Nanobody variants against a phage tail assembly protein

The target was a phage tail assembly protein, or possibly one domain of it. Its binding site combined a helical surface, bearing both hydrophobic and charged side chains, with neighbouring strand and loop residues.

Target sequence: MTERTTETEITFMHPFHLKSLSEPLEAGTYRLVVDEELIEGLSFTAYRRVATHLELPAISVAMTRRQFLQVSSAEIDEALVRDAANMDAGAQ

Starting nanobody (VHH) sequence: EVQLVESGGGLVKPGGSLRLSCAASGFTDSINLMVWFRQAPGKEREFVSAISRGGSTLYADSVKGRFTISRDNAKNSLYLQMNSLRAEDTAVYYCVTRAQGVGGAPFYWGQGTLVTVSS

Predicted starting complex, target first:
């Protein structure tokens, strides 16, 4: 198995911004799709990340057409930590 | 069962240092976000610092340059090195995490550890 794709869900409690978009994305739970490929030549099985996509819109939004925005893991991580800064008094 | 146990709080004089720890256990999935919040008497809880699994960090302006957040992913442990402590840093400090996955996933909160900065 030379390639694999994993899906995870990631939740933003507040609207968040990605540098590739001019407008913020709505708060909600999004599917994050990570593509990986097998690292050859190792004595054990290991994968390297090839691409990461954020599926748009949020999972709760009913739409017939969904988009996959290519993102970096650092960009998503930074958005998550910013979201955490806003989760105090108003979080539910 | 999910548990977060904070430690390292105590009484310290202004200008002093403390290192807080939080041990997380009982999570079945990766912990993608680990956060420190604090609550001073009579005030609302306030964000202190956060760190992602990938190492991205954010600090409240009031603690930048004085506090350093870190984590050990192998141990699921979170740390806060607090230097140049001030009276206004007096609070109960909470370890907060969110597991990767399910939409609307709750934040898990520890019991808190008290930090008192007083001469």

All structures were modelled, and each edit's effect on binding was computed rather than measured. Residues were numbered sequentially along each chain, without an antibody numbering scheme.

In the starting design, binder L33 in CDR1, framework F47, and A50 and L58 in CDR2 covered the target helix across L80, V81, R82, A84 and A85. Binder S52 and S56 met target D77, while V35, F37, V96 and F107 gathered around target M87. CDR3 formed hydrogen bonds with the target strand residues E9, T11 and T29. Each round compared one edit with the working design, the best variant up to that point.

1. A105V, in CDR3, was predicted to be neutral, and the starting sequence remained the working design. The alanine had only grazed target T11, and the valine found no stable partner, so its extra hydrophobic surface apparently went unused. Binder R98 also lost its contact with target M13, at no evident cost.

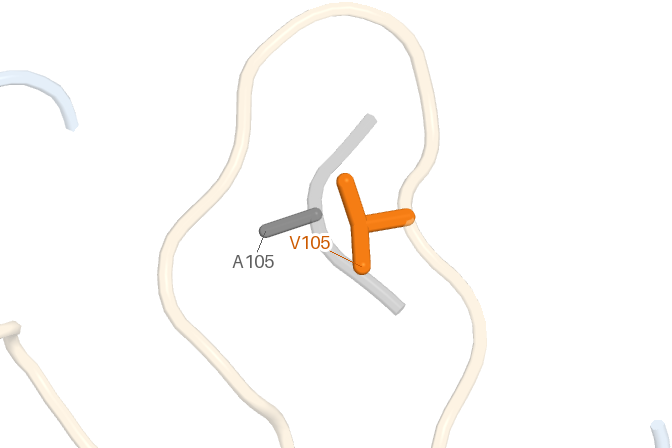
Close-up of A105V, with no target residue near enough to draw; close-ups show the old side chain in gray, the new in orange and target residues in blue. The close-ups each come from a single predicted structure, whose polar contacts are dashed; some don't hold up in repeat predictions, and the text doesn't count them.

2. S56V, in CDR2, outperformed the working design in silico and was carried forward. Serine had rested against target D77, whereas valine reached both D77 and E78. Acidic residues have nonpolar methylene groups beneath their carboxylates, and the branched valine may have covered these more fully. The gain came despite a loss of contact between binder R98 and target M13.

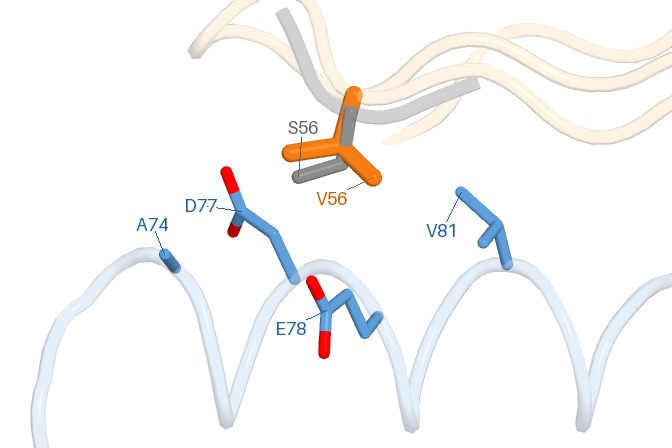
S56V beside target A74, D77, E78 and V81.

3. With V56R, at the same CDR2 position, predicted affinity decreased sharply, and valine was retained. Arginine lay against target D77 and E78 just as valine had, so the contacts alone did not explain the drop. Despite its complementary charge, it formed no salt bridge. Confining and desolvating a long charged side chain may therefore have brought little return.

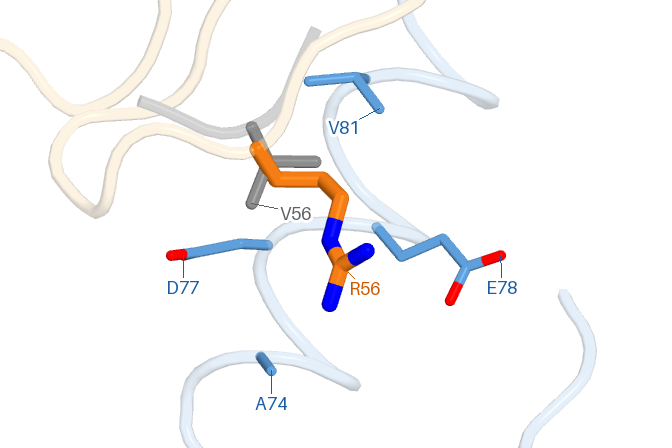
V56R with target A74, D77, E78 and V81.

4. The CDR1 edit L33V was superior by the score and joined S56V in the working design. Leucine had spanned target L80, V81 and A84, while valine kept only L80, and binder F47 also lost contact with target A84. The benefit was thus not one of broader contact. A shorter hydrophobic side chain possibly let the helix settle with less strain.

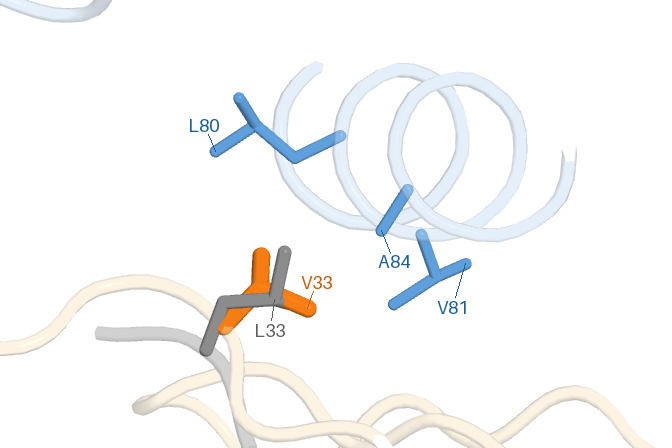
L33V facing target L80, V81 and A84.

5. A50W, in CDR2, was predicted to be strongly deleterious and was discarded. Alanine had sat directly against target V81, but the tryptophan variant could not be placed reliably on the target, leaving its contacts unknown. A space suited to a methyl group probably could not take an indole ring.

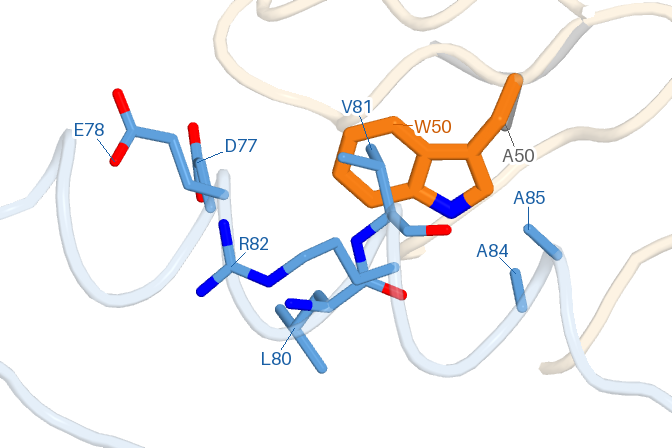
The A50W variant laid onto the earlier design's pose, with target residues including L80, V81 and A84.

6. R98V, in CDR3, left predicted affinity essentially unchanged and was not adopted. At this stage arginine lay against target T11 and M13. Valine only brushed target A84, and binder V33 gained a contact with that same residue. Either this offset the loss, or the arginine's contacts had contributed little.

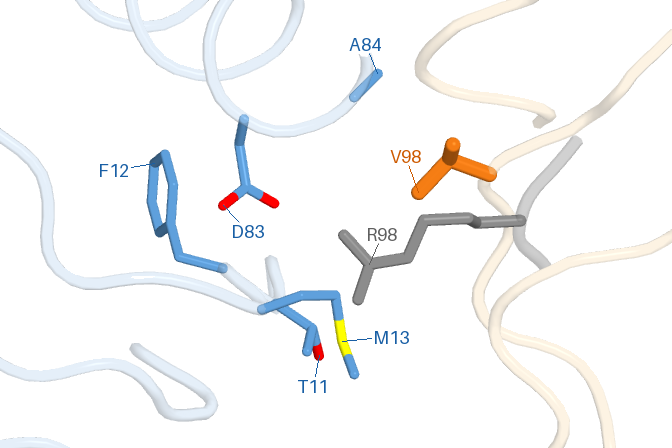
R98V among target T11, F12, M13, D83 and A84.

7. The CDR2 edit G54N performed on a par with the working design in silico, so glycine stayed. Asparagine turned a marginal contact with target D77 into a hydrogen bond. Such bonds often replace comparable ones to water, which may be why this one brought no net advantage.

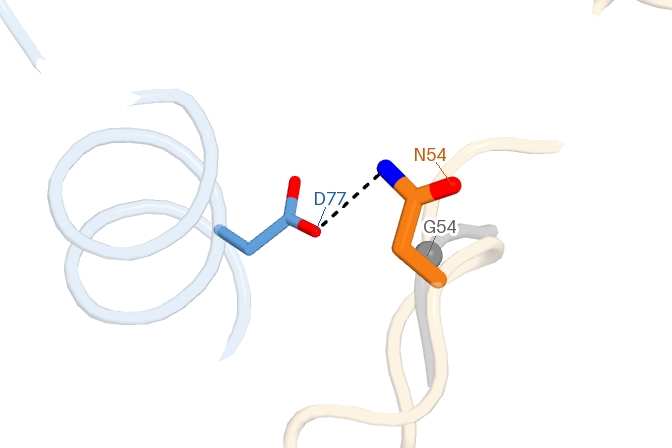
G54N next to target D77.

8. F107P, in CDR3, was equivalent by the score and was not kept. The phenyl ring had touched target M13, M87 and Q92, whereas proline held only M87, and binder R98 no longer rested on target T11. This tolerance suggested that a compact nonpolar contact with M87 was sufficient here.

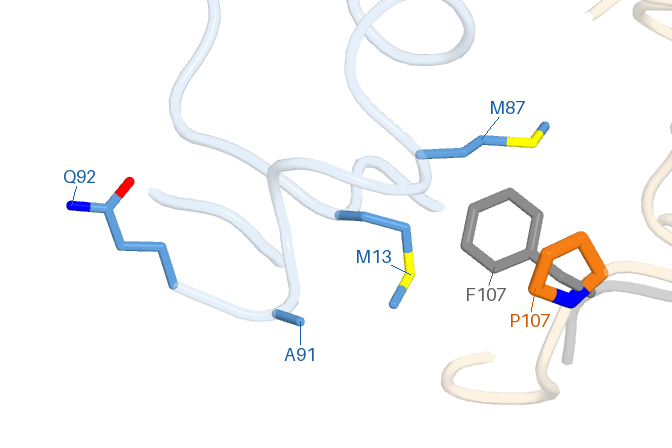
F107P with target M13, M87, A91 and Q92.

9. S52V, in CDR2, underperformed in silico, and serine was retained. Serine had both leaned on target D77 and hydrogen-bonded to it. Valine still touched D77 and also reached target V81, but had no hydroxyl to donate the bond. The added nonpolar contact apparently failed to compensate for depriving the carboxylate of a partner.

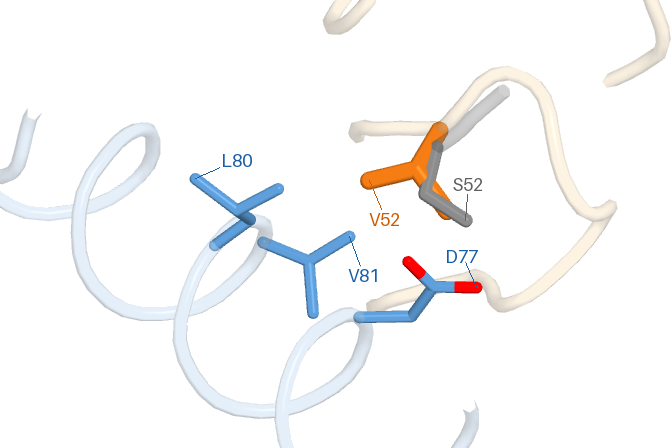
S52V beside target D77, L80 and V81.

10. S52K, at the same position, was far inferior by the score and was set aside. No dependable binding arrangement emerged for this variant. Although lysine could in principle pair with target D77, it was probably too long for the space where serine had made its hydrogen bond. Both substitutions at this position pointed to a preference for a small polar donor.

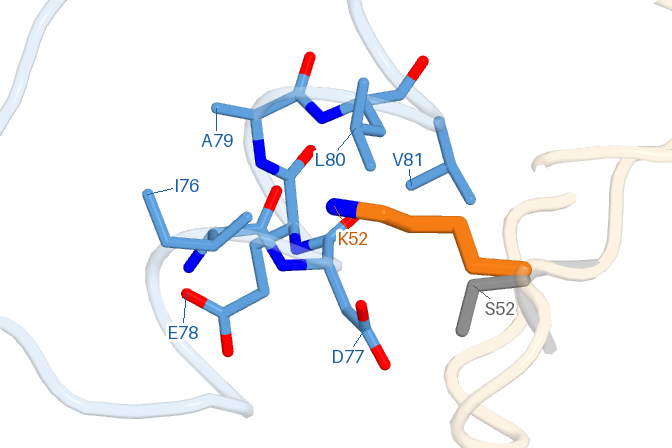
The S52K variant superposed on the earlier design's pose, with target I76 through V81.

11. Predicted affinity decreased with G54Y, in CDR2, and glycine again stayed. Glycine had lain at the fringe of target D77, and tyrosine made only glancing contacts with target R49 and D77. Because asparagine had been tolerated, the penalty more plausibly came from a bulky ring without a snug site than from a strict need for glycine.

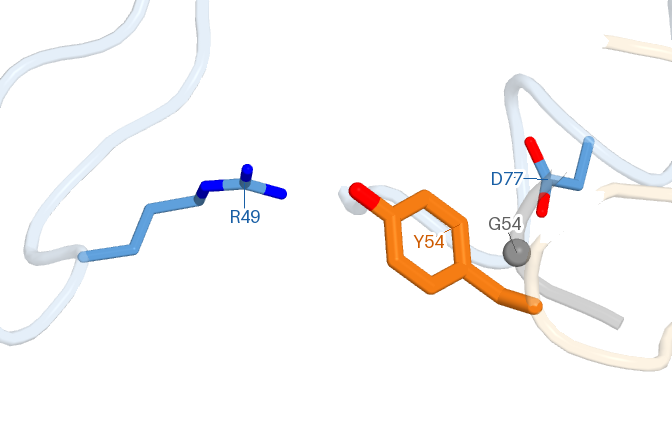
G54Y near target R49 and D77.

12. Y108L, at the end of CDR3, was predicted to be neutral, leaving the working design as it was. Neither tyrosine nor leucine engaged the target persistently, consistent with a position that contributed little to the interface.

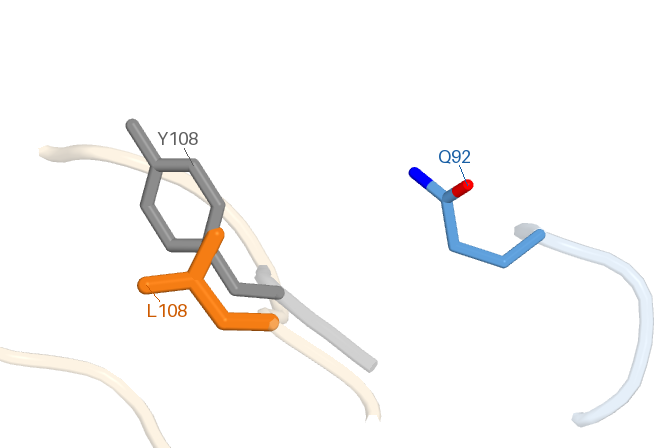
Y108L shown with target Q92.

13. P106D, in CDR3, was predicted to be beneficial and was carried forward with L33V + S56V. Neither proline nor aspartate made a lasting contact with the target. Elsewhere, binder N32 gained contact with target L80, V33 with target A84 and Q100 with target E9, while R98 ceased to lie against target T11. The effect was presumably indirect. Removing the proline's backbone constraint may have let the loop reposition, although a role for the new charge could not be excluded.

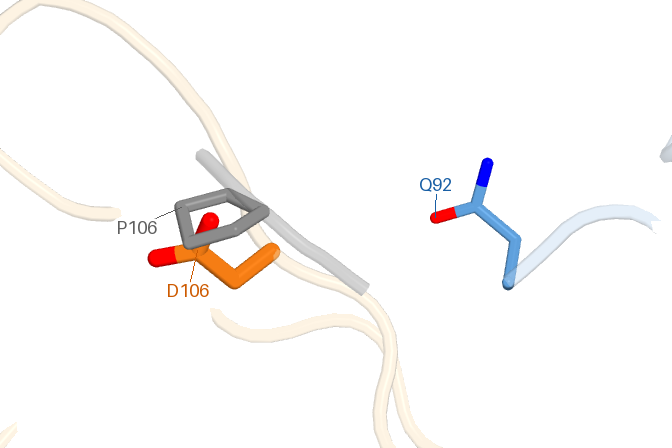
P106D shown with target Q92.

14. The CDR3 edit G104Q was inferior by the score and was dropped. Glycine had skimmed target E9, T11 and T29. Glutamine held none of these steadily, and the backbone of neighbouring binder G103 lost its hydrogen bond to target T29. Glycine's small size and conformational freedom probably helped the loop approach the strands.

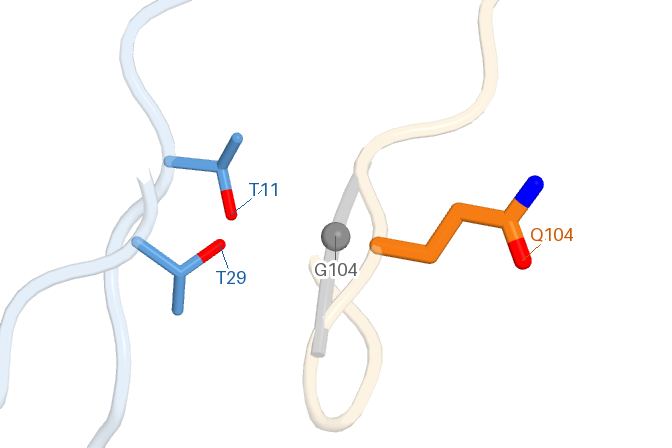
G104Q near target T11 and T29.

15. Q100L, also in CDR3, underperformed in silico, so glutamine was kept. It had lain along target E9, I10 and T11, hydrogen-bonding to both the backbone and side chain of T11. Leucine, lacking the amide, only grazed E9 and T11. Binder G103 also lost its backbone bonds to target E9 and T29, and N32 left target L80. New contacts from binder V35 to target M87 and R98 to target M13 evidently did not replace this polar network.

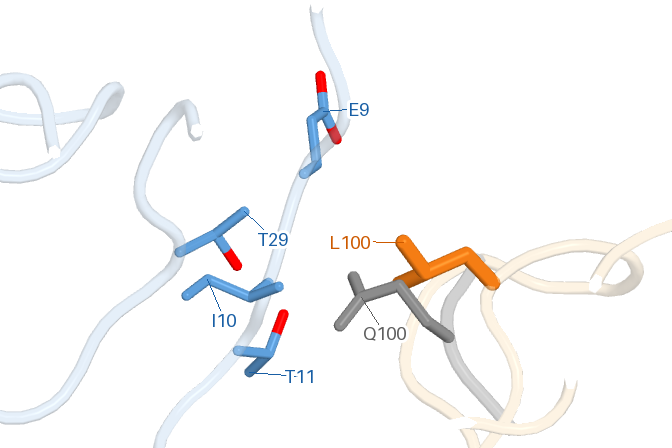
Q100L alongside target E9, I10, T11 and T29.

16. With I51F, in CDR2, predicted affinity stayed about the same, and the edit was not adopted. Both side chains made only slight contact with target V81, suggesting that the larger ring added no useful surface. A new hydrogen bond from the backbone of binder G104 to target T11 brought no discernible advantage.

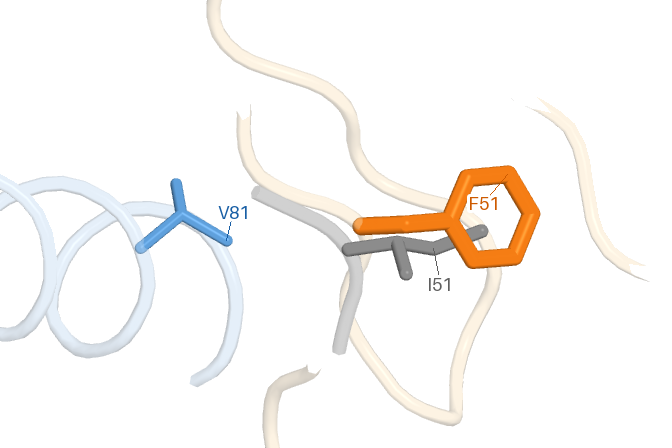
I51F near target V81.

The best design of the series carried L33V + S56V + P106D. It greatly outperformed the starting design in silico, and its interface was predicted with moderate confidence.

Final sequence: EVQLVESGGGLVKPGGSLRLSCAASGFTDSINVMVWFRQAPGKEREFVSAISRGGVTLYADSVKGRFTISRDNAKNSLYLQMNSLRAEDTAVYYCVTRAQGVGGADFYWGQGTLVTVSS

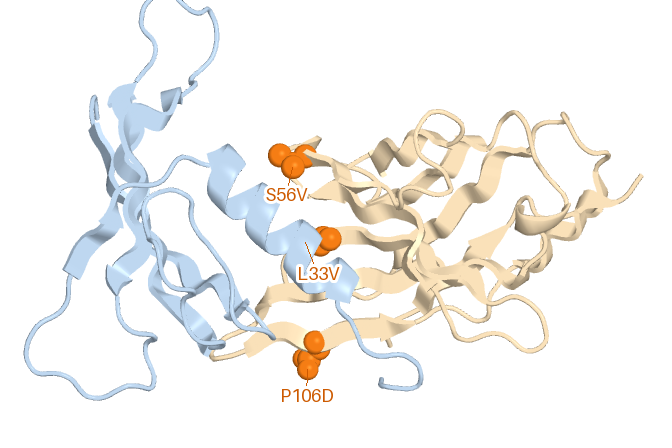
The whole final complex, with the target in pale blue, the binder in pale orange and side chains that differ from the start as orange spheres.

Along the target helix, the predictions favored compact binder side chains: valine at 33 against L80, V81 and A84, alanine at 50 against V81, a small hydrogen-bond donor at 52 for D77, and valine at 56 against D77 and E78. Binder F47 and L58 extended this surface, while F37, V96, F107 and W109 surrounded target M87. Of these supporting positions only 107 was varied, and it tolerated proline.

At the target strands, the predictions favored a polar, adaptable CDR3, with glutamine at 100 bonding to target T11, the G103 backbone bonding to target E9 and T29, glycine at 104, and aspartate over proline at 106. They disfavored bulky aromatics at binder positions 50 and 54, nonpolar replacements at 52 and 100, glutamine at 104, and long basic side chains at 52 and 56, even though the target surface opposite those two positions was acidic.